The starting design was a 70-residue minibinder with three helices, set against adenylyl-sulfate kinase from Actinotalea. Nothing was tested at the bench, so all the structures and binding effects here are a model's predictions.

Target sequence: MPSPSSTTQVLLIGGRSGVGKSSAAFALAELWQQEAREHCLVDGDNLSAAYPKPFDDPDGGQLTETNLRALWRTYEAVGYRRVIYVNTVSVLEHAMVTRALGGAVELRAALLTAPDDVVAARLGERETGSALIAHLSRSAMAASRLHHEAAPWVARVPTEQRTPAQVAQELARIALGGEGQR

Starting binder: MELSPAVLKIGAQYFRDVAQKYGLPDITLEQAARAFQLVVDAWEEGPYGNDPEEFERYRDIAIEIVAEDR

The two are predicted to dock like this:
Amino acid sequence: MPSPSSTTQVLLIGGRSGVGKSSAAFALAELWQQEAREHCLVDGDNLSAAYPKPFDDPDGGQLTETNLRALWRTYEAVGYRRVIYVNTVSVLEHAMVTRALGGAVELRAALLTAPDDVVAARLGERETGSALIAHLSRSAMAASRLHHEAAPWVARVPTEQRTPAQVAQELARIALGGEGQR
Amino acid sequence: MELSPAVLKIGAQYFRDVAQKYGLPDITLEQAARAFQLVVDAWEEGPYGNDPEEFERYRDIAIEIVAEDR
Repeated sequence: MPSPSSTTQVLLIGGRSGVGKSSAAFALAELWQQEAREHCLVDGDNLSAAYPKPFDDPDGGQLTETNLRALWRTYEAVGYRRVIYVNTVSVLEHAMVTRALGGAVELRAALLTAPDDVVAARLGERETGSALIAHLSRSAMAASRLHHEAAPWVARVPTEQRTPAQVAQELARIALGGEGQR
Repeated sequence: MELSPAVLKIGAQYFRDVAQKYGLPDITLEQAARAFQLVVDAWEEGPYGNDPEEFERYRDIAIEIVAEDR
């Protein structure tokens, strides 16, 4: 059963497309399910997955914050206090996430990384030609931005040569640093 | 934006293969790498997103540009 505790714990999982952040997040959720640890998993891309984007919100950022706030009210009312939030740039969005959740928030962030050749191979499993090269280009742009803009307090978690379960074990340690059992 | 050597190599091989396949000017891998970088620099703008036809237009223009550049 979710605990009616006072402080919300948030783990932000970020990383370029092709780094394996969704697989890692699902593995973490499964690990916590096996440990009977309550949690919510929120994919930030789904919070602004609308067409067309509002004229005054071309990046969907306002829509993301509004929807996250509304979604969290539902989870909070049930008693959930632990959130896994996944988005390419989530590790840069801590202020928005804190605003949306409100109240007392304990926030941790992990930036997943992988070398370009690993990412290219992963993206190439489903794409070829111009679609692959365009996608790889956007992924590389995201990696460069994240490298330069993610603050030092954000943990860096390499994913190459590791299974999603191995990455999830490290994410769990990051999320639970200093926190007692729930 | 500066592309890593690994990304640049993958994209350059694609650009040169396209030039050969579609009868665009022959280019070296070095020229193909410059063409790829031109497309990435142009692509950063706006909501062009995942439109492969637009990417291919930029690709072909960039190939022509680097083939003329000495």

The binder sat mainly along the target helix running from S130 to S144. At one end, the binder's Y14, F36 and F55 gathered around the target's I133, while Y14 and E56 hydrogen-bonded to the target's S130. At the other, the binder's M1 and V40 rested on the target's M141.

The binder's V7 and I10 covered the target's L136, S4 hydrogen-bonded to the target's D116, and the loop at G49 and N50 held the target's R138. Each candidate was built on the working design, meaning the best one so far, and compared with it.

## Candidate 1: Y14R

Y14, in the binder's first helix, lay against the target's G129, S130 and I133 and hydrogen-bonded to the S130 backbone. With arginine there, the predicted interaction suffered badly. The model could not place the binder reliably, and the replacement was dropped. A flexible, charged chain is probably a poor substitute for a flat ring beside an isoleucine.

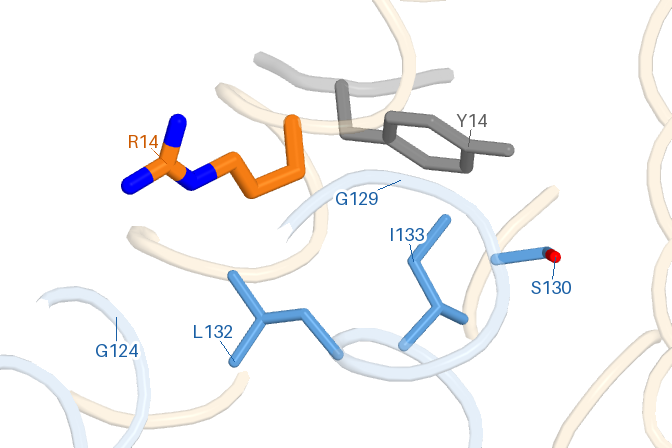
Y14R near the target's G129, S130 and I133, with the old side chain gray, the new one orange and target residues blue. Only one of the repeated predictions is pictured each time, with dashes for its possible hydrogen bonds; the text follows the consensus of the predictions, so the two can differ.

## Candidate 2: Y14N, E44Y, F55L

Along with Y14, this candidate changed the binder's E44, which grazed the target's M141, and F55, which rested on the target's S130, I133 and A134. Placed in the working design, the trio shifted predicted binding sharply for the worse and was discarded. No dependable pose emerged. Removing aromatic rings around the target's I133 may have hurt, though the replacements cannot be judged separately.

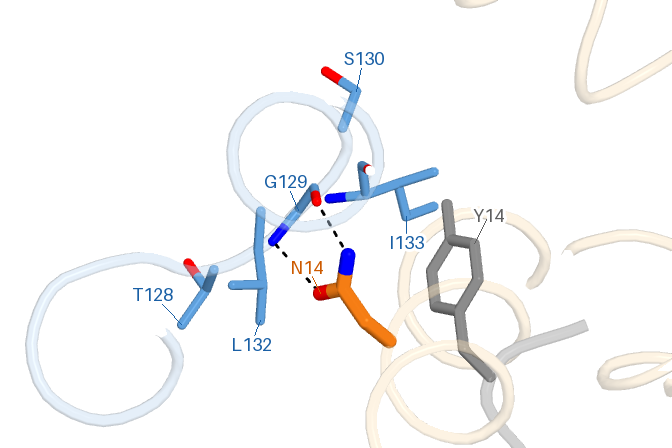
Y14N beside the target's G129, S130 and I133.

## Candidate 3: Y14F, E44N, E56L

The binder's Y14 and E56 both hydrogen-bonded to the target's S130, while E44 just brushed the target's M141. The variant showed poorer predicted binding and was set aside. Its position on the target was uncertain. Neither phenylalanine nor leucine has a side chain that can hydrogen-bond, so S130 may have been left short of partners.

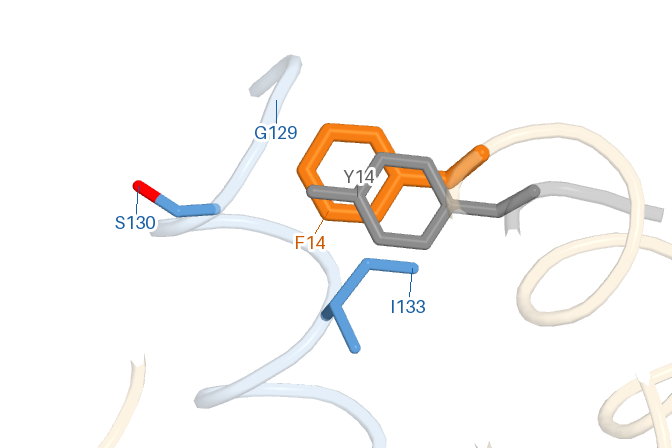
Y14F with the target's G129, S130 and I133.

## Candidate 4: W43M

W43, in the binder's second helix, made only glancing contact with the target's R138. Methionine brought a gain in predicted affinity and entered the working design. It settled against the target's S137 and M141, suggesting that a slim, flexible chain could follow this surface better than a bulky, rigid ring.

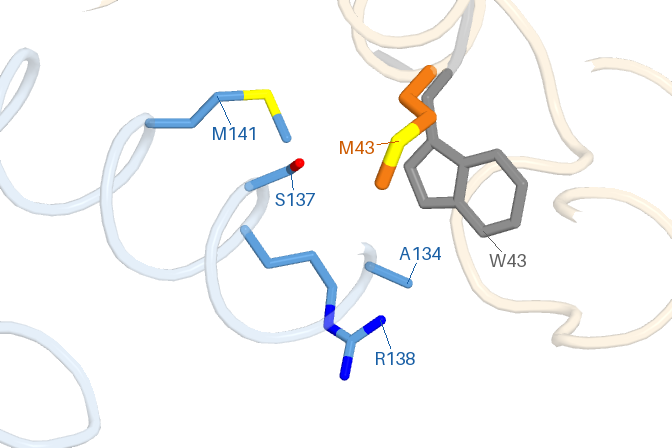
W43M among the target's S137, R138 and M141.

## Candidate 5: G11D

G11, in the binder's first helix, barely reached the target's I133. Introducing aspartate greatly decreased predicted affinity, so glycine stayed. The variant had no convincing pose. Glycine probably leaves room for the target to come close, whereas aspartate would push both bulk and charge toward a nonpolar surface.

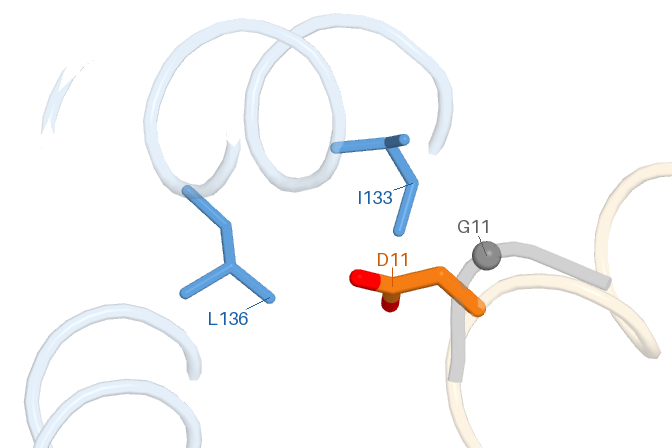
G11D, laid onto the earlier design's pose, near the target's I133 and L136.

## Candidate 6: R59K

The binder's R59, in the third helix, lightly touched the target's S130. After the change to lysine, binding was predicted to be much weaker, and arginine was retained. The model found no trustworthy placement. Lysine keeps the charge but loses arginine's broad hydrogen-bonding tip, although such a faint contact hardly explains so large an effect.

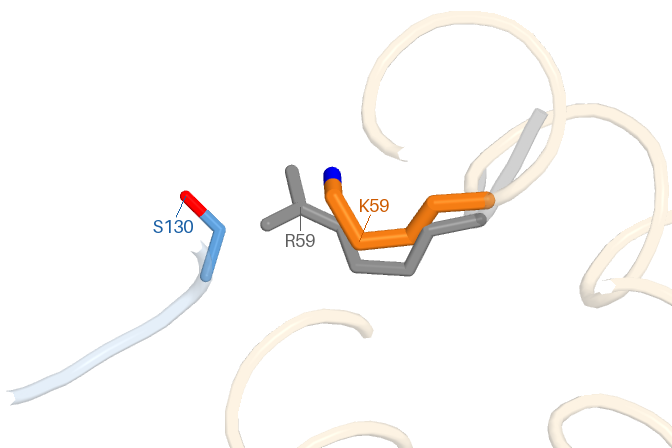
R59K near the target's S130.

## Candidate 7: F36Y

F36, in the binder's second helix, leaned on the target's I133. The modelled interaction benefited from tyrosine, which was carried forward. The ring stayed on I133 and also met the target's S137, while the side chain gained a hydrogen bond to the I133 backbone. The added hydroxyl apparently supplied a polar link without sacrificing nonpolar contact.

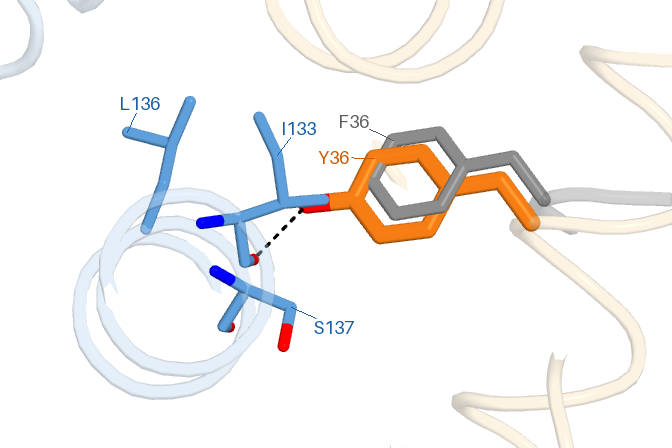
F36Y with the target's I133, L136 and S137.

## Candidate 8: Y14F

This time the binder's Y14, with its ring on the target's G129, S130 and I133 and its bond to the S130 backbone, was changed alone. Phenylalanine shifted predicted binding unfavorably and was not kept. The ring held the same contacts, but the hydrogen bond vanished, and a new one from the binder's R59 to the target's S130 did not compensate. The hydroxyl therefore seemed useful in this design.

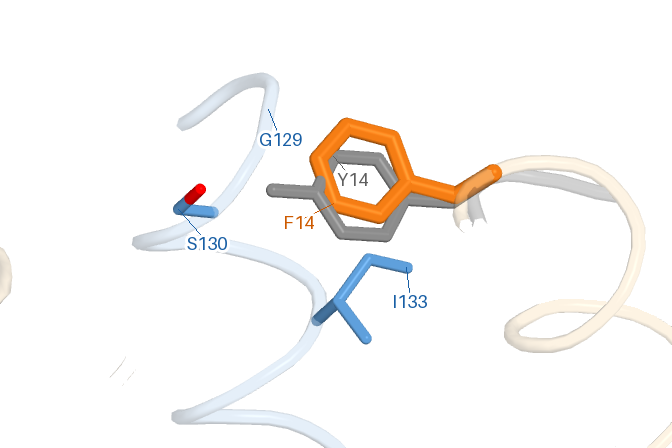
Y14F against the target's G129, S130 and I133.

## Candidate 9: L3V, S4Y, E56Q

In the binder's opening loop, L3 touched the target's S137 and S4 hydrogen-bonded to the target's D116. Farther away, the binder's E56 bonded to the target's S130. The variant showed far poorer predicted binding and was dropped. With no reliable pose, the cause stayed unclear, though tyrosine may have been too large to take over serine's short link to D116.

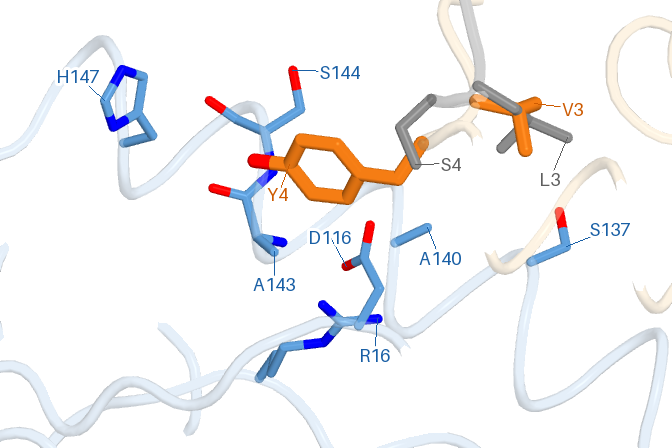
S4Y and L3V near the target's D116, S137 and A140.

## Candidate 10: S4T, Y14A, P47G

The binder's S4 held the target's D116, Y14 covered the target's G129, S130 and I133, and P47 sat in a loop with no steady target contact. The combination produced a large loss of predicted affinity and was rejected. The model could not settle on a pose. Stripping away the Y14 ring was a plausible cause, but the other replacements may have contributed.

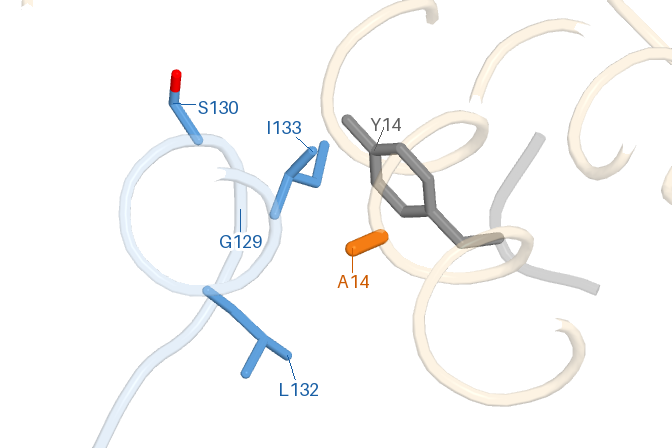
Y14A beside the target's G129, S130 and I133.

## Candidate 11: V7M, P52K, F55L

V7, in the binder's first helix, touched the target's D116 and L136. In its third helix, P52 skimmed the target's S130 and F55 covered the target's S130, I133 and A134. Introducing these replacements increased predicted affinity, and all three joined the working design.

M7 reached farther, to the target's A140, K52 lay along the target's S130 and A131, and L55 kept phenylalanine's contacts. Elsewhere, the binder's Y14 gained a hydrogen bond to S130, and its M43 gained a backbone bond to the target's R138. The binder's Y36 traded its I133 backbone bond and its packing on S137 for a hydrogen bond to S137. Broader coverage may explain the gain, but no single replacement can be credited.

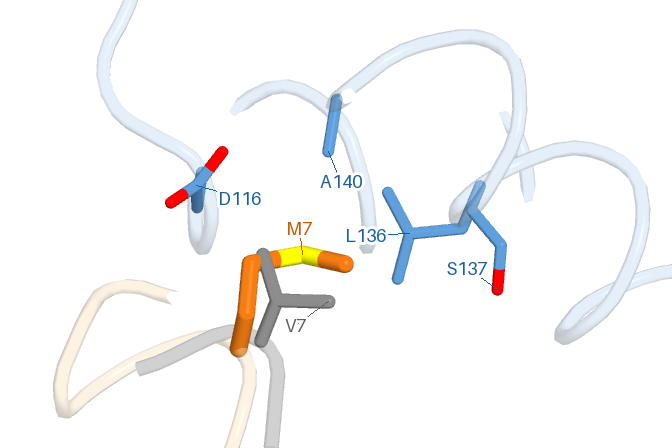
V7M among the target's D116, L136 and A140.

## Candidate 12: M1Y, M7I, E56Y

The binder's M1 rested on the target's A140, M141 and S144, M7 spanned the target's D116, L136 and A140, and E56 bonded to the target's S130. Predicted binding fell steeply after these replacements, and none was kept.

Both tyrosines preserved the old contacts, and Y1 even added a hydrogen bond to the A140 backbone. However, I7 no longer reached A140, the binder's M43 lost the target's R138, and its E44 lost the target's M141. Those losses may have outweighed the extra bond.

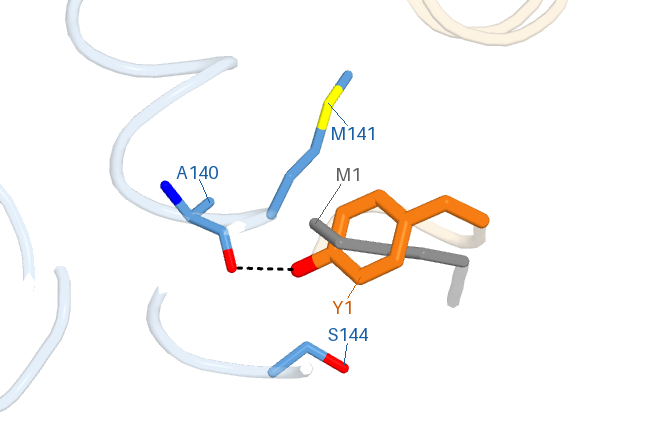
M1Y with the target's A140, M141 and S144.

## Candidate 13: L24K, P47E, Y58E

The binder's L24, in a loop, and Y58, in the third helix, had no steady contact with the target, while P47 grazed the target's R138. The predicted interaction benefited, and this became the working design.

None of the new side chains touched the target consistently, and the binder's Y14 and R59 lost hydrogen bonds to the target's S130. The contacts thus do not explain the gain. The added charges might have favored the binder's fold or its longer-range attraction to the target.

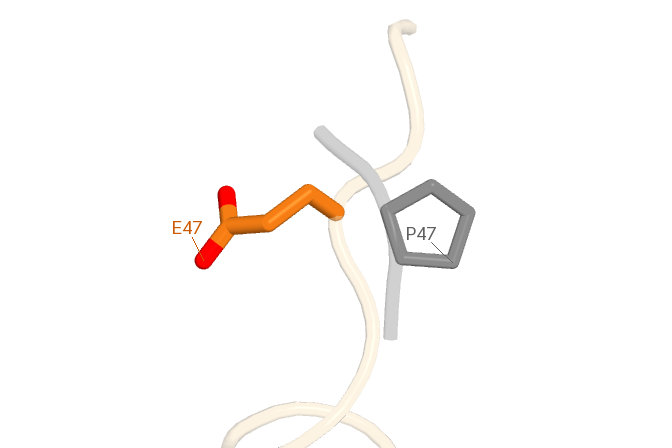
P47E, with no target residue close enough to be drawn.

## Candidate 14: K52Q

The binder's K52 lay along the target's S130 and A131. Glutamine, placed in the working design, left predicted binding about where it was, so lysine stayed. Q52 kept those contacts and added a hydrogen bond to S130. A long polar chain seemed sufficient here, with or without a charge.

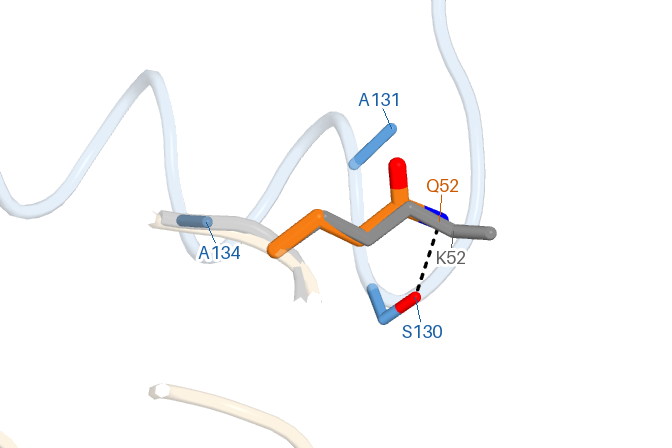
K52Q near the target's S130, A131 and A134.

## Candidate 15: M7Q

The binder's M7 stretched across the target's D116, L136 and A140. The glutamine variant showed much poorer predicted binding and was discarded. Q7 still touched L136 and A140 but lost D116, while the binder's M43 picked up the target's S137. Glutamine is close to methionine in length, so the likely problem was its polar amide against a largely nonpolar patch.

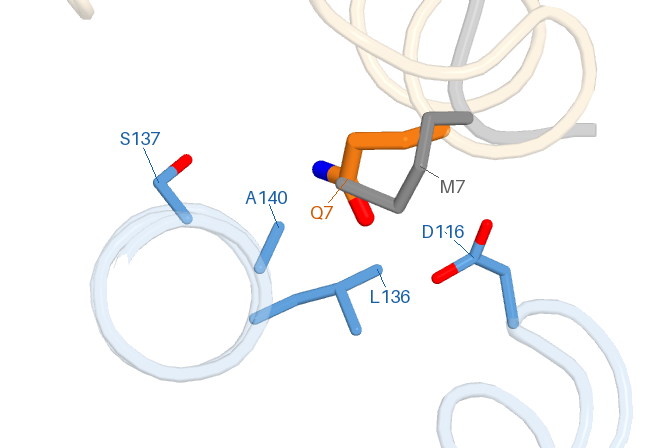
M7Q among the target's D116, L136 and A140.

## Candidate 16: M7E

The same methionine, covering the target's D116, L136 and A140, was next replaced with glutamate. The result was a large loss of predicted affinity, and M7 remained.

E7 formed a salt bridge with the target's R16, but it left A140 and brought a negative charge close to D116. The binder seemed to shift, gaining contacts around the target's D116, D117 and A120 while its M43 lost the target's R138 and its K52 lost the target's A131. Charge repulsion probably added to the cost of a polar group here.

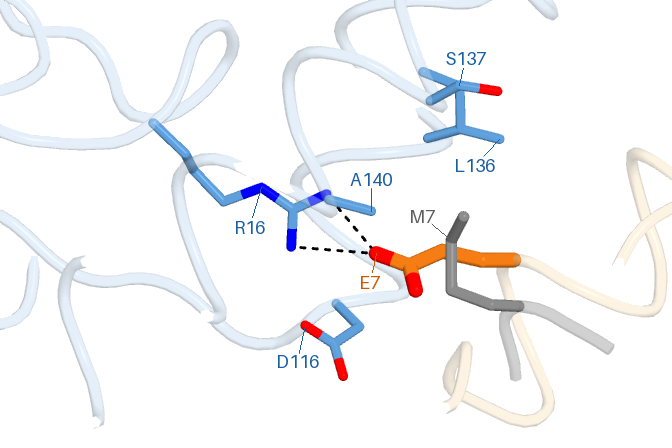
M7E with the target's R16, D116, L136 and A140.

## Candidate 17: M43H, E44Q, L55V

The binder's M43 held the target's R138 through packing and a backbone hydrogen bond, E44 touched the target's M141, and L55 covered the target's S130, I133 and A134. Introducing the replacements sharply decreased predicted affinity, and they were dropped. No credible pose remained. A stiffer histidine and a shorter valine may each have fitted less well, but their effects could not be separated.

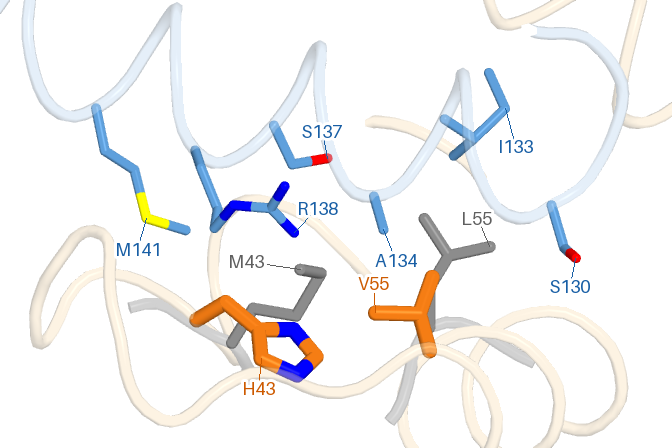
L55V and M43H along the target's helix, including I133, A134, R138 and M141.

## Candidate 18: S4N

The binder's S4 hydrogen-bonded to the target's D116. With asparagine, binding was predicted to be greatly reduced, so serine stayed. The model could not position this variant with confidence. Asparagine can also donate a hydrogen bond, which suggests that serine's small size and exact reach mattered.

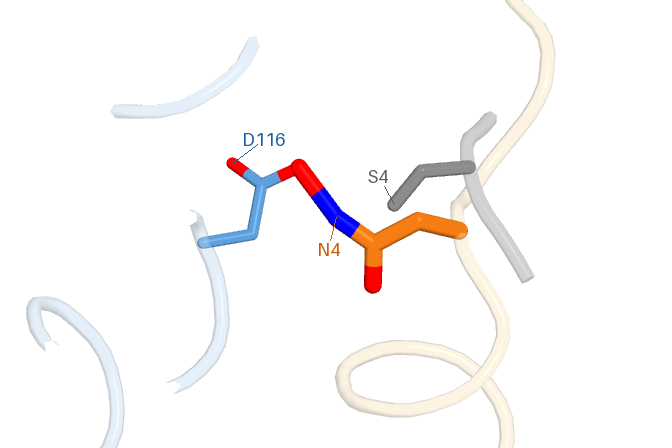
S4N beside the target's D116.

## What the target wants

The best design overall was candidate 13, which carried V7M, L24K, F36Y, W43M, P47E, P52K, F55L and Y58E. Its interface was modelled with confidence, and its predicted binding was far better than that of the start.

Final binder: MELSPAMLKIGAQYFRDVAQKYGKPDITLEQAARAYQLVVDAMEEGEYGNDKEELERERDIAIEIVAEDR

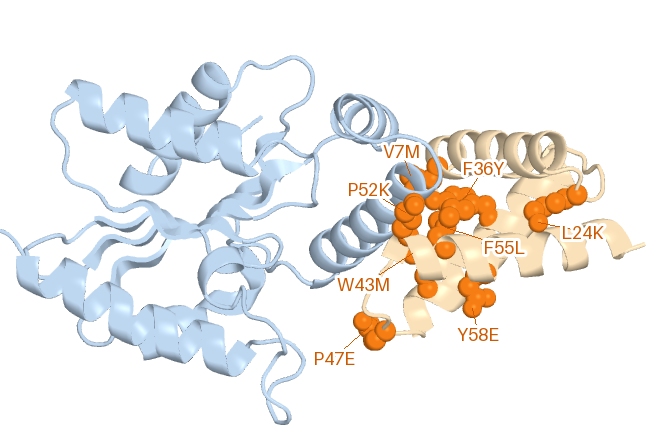
The final complex, with the target pale blue, the binder pale orange and side chains that differ from the start as orange spheres.

The predictions favored nonpolar cover along the target's helix. Around the target's I133, that meant tyrosines at binder positions 14 and 36, leucine or phenylalanine at 55, and glycine at 11. Y36 also hydrogen-bonded to the target's S137. Every candidate that replaced Y14 fared worse, although the final design used its packing without its hydrogen bond.

Farther along, the binder's M7 and I10 covered the target's L136, and its M1, V40 and E44 met the target's M141. Position 7 favored a nonpolar chain, and methionine was preferred to tryptophan at 43, where it ended up against the target's R138.

Polar partners completed the modelled interface: the binder's S4 for the target's D116, E56 for the target's S130, and the unchanged D51 and E54 in salt bridges with the target's R138. Position 52 accepted lysine or glutamine.

The predictions argued against polar or acidic side chains at binder position 7, aspartate at 11 and loss of the tyrosine at 14. Even the modest replacements S4N and R59K were costly, and an extra hydrogen bond or salt bridge did not by itself ensure better predicted binding.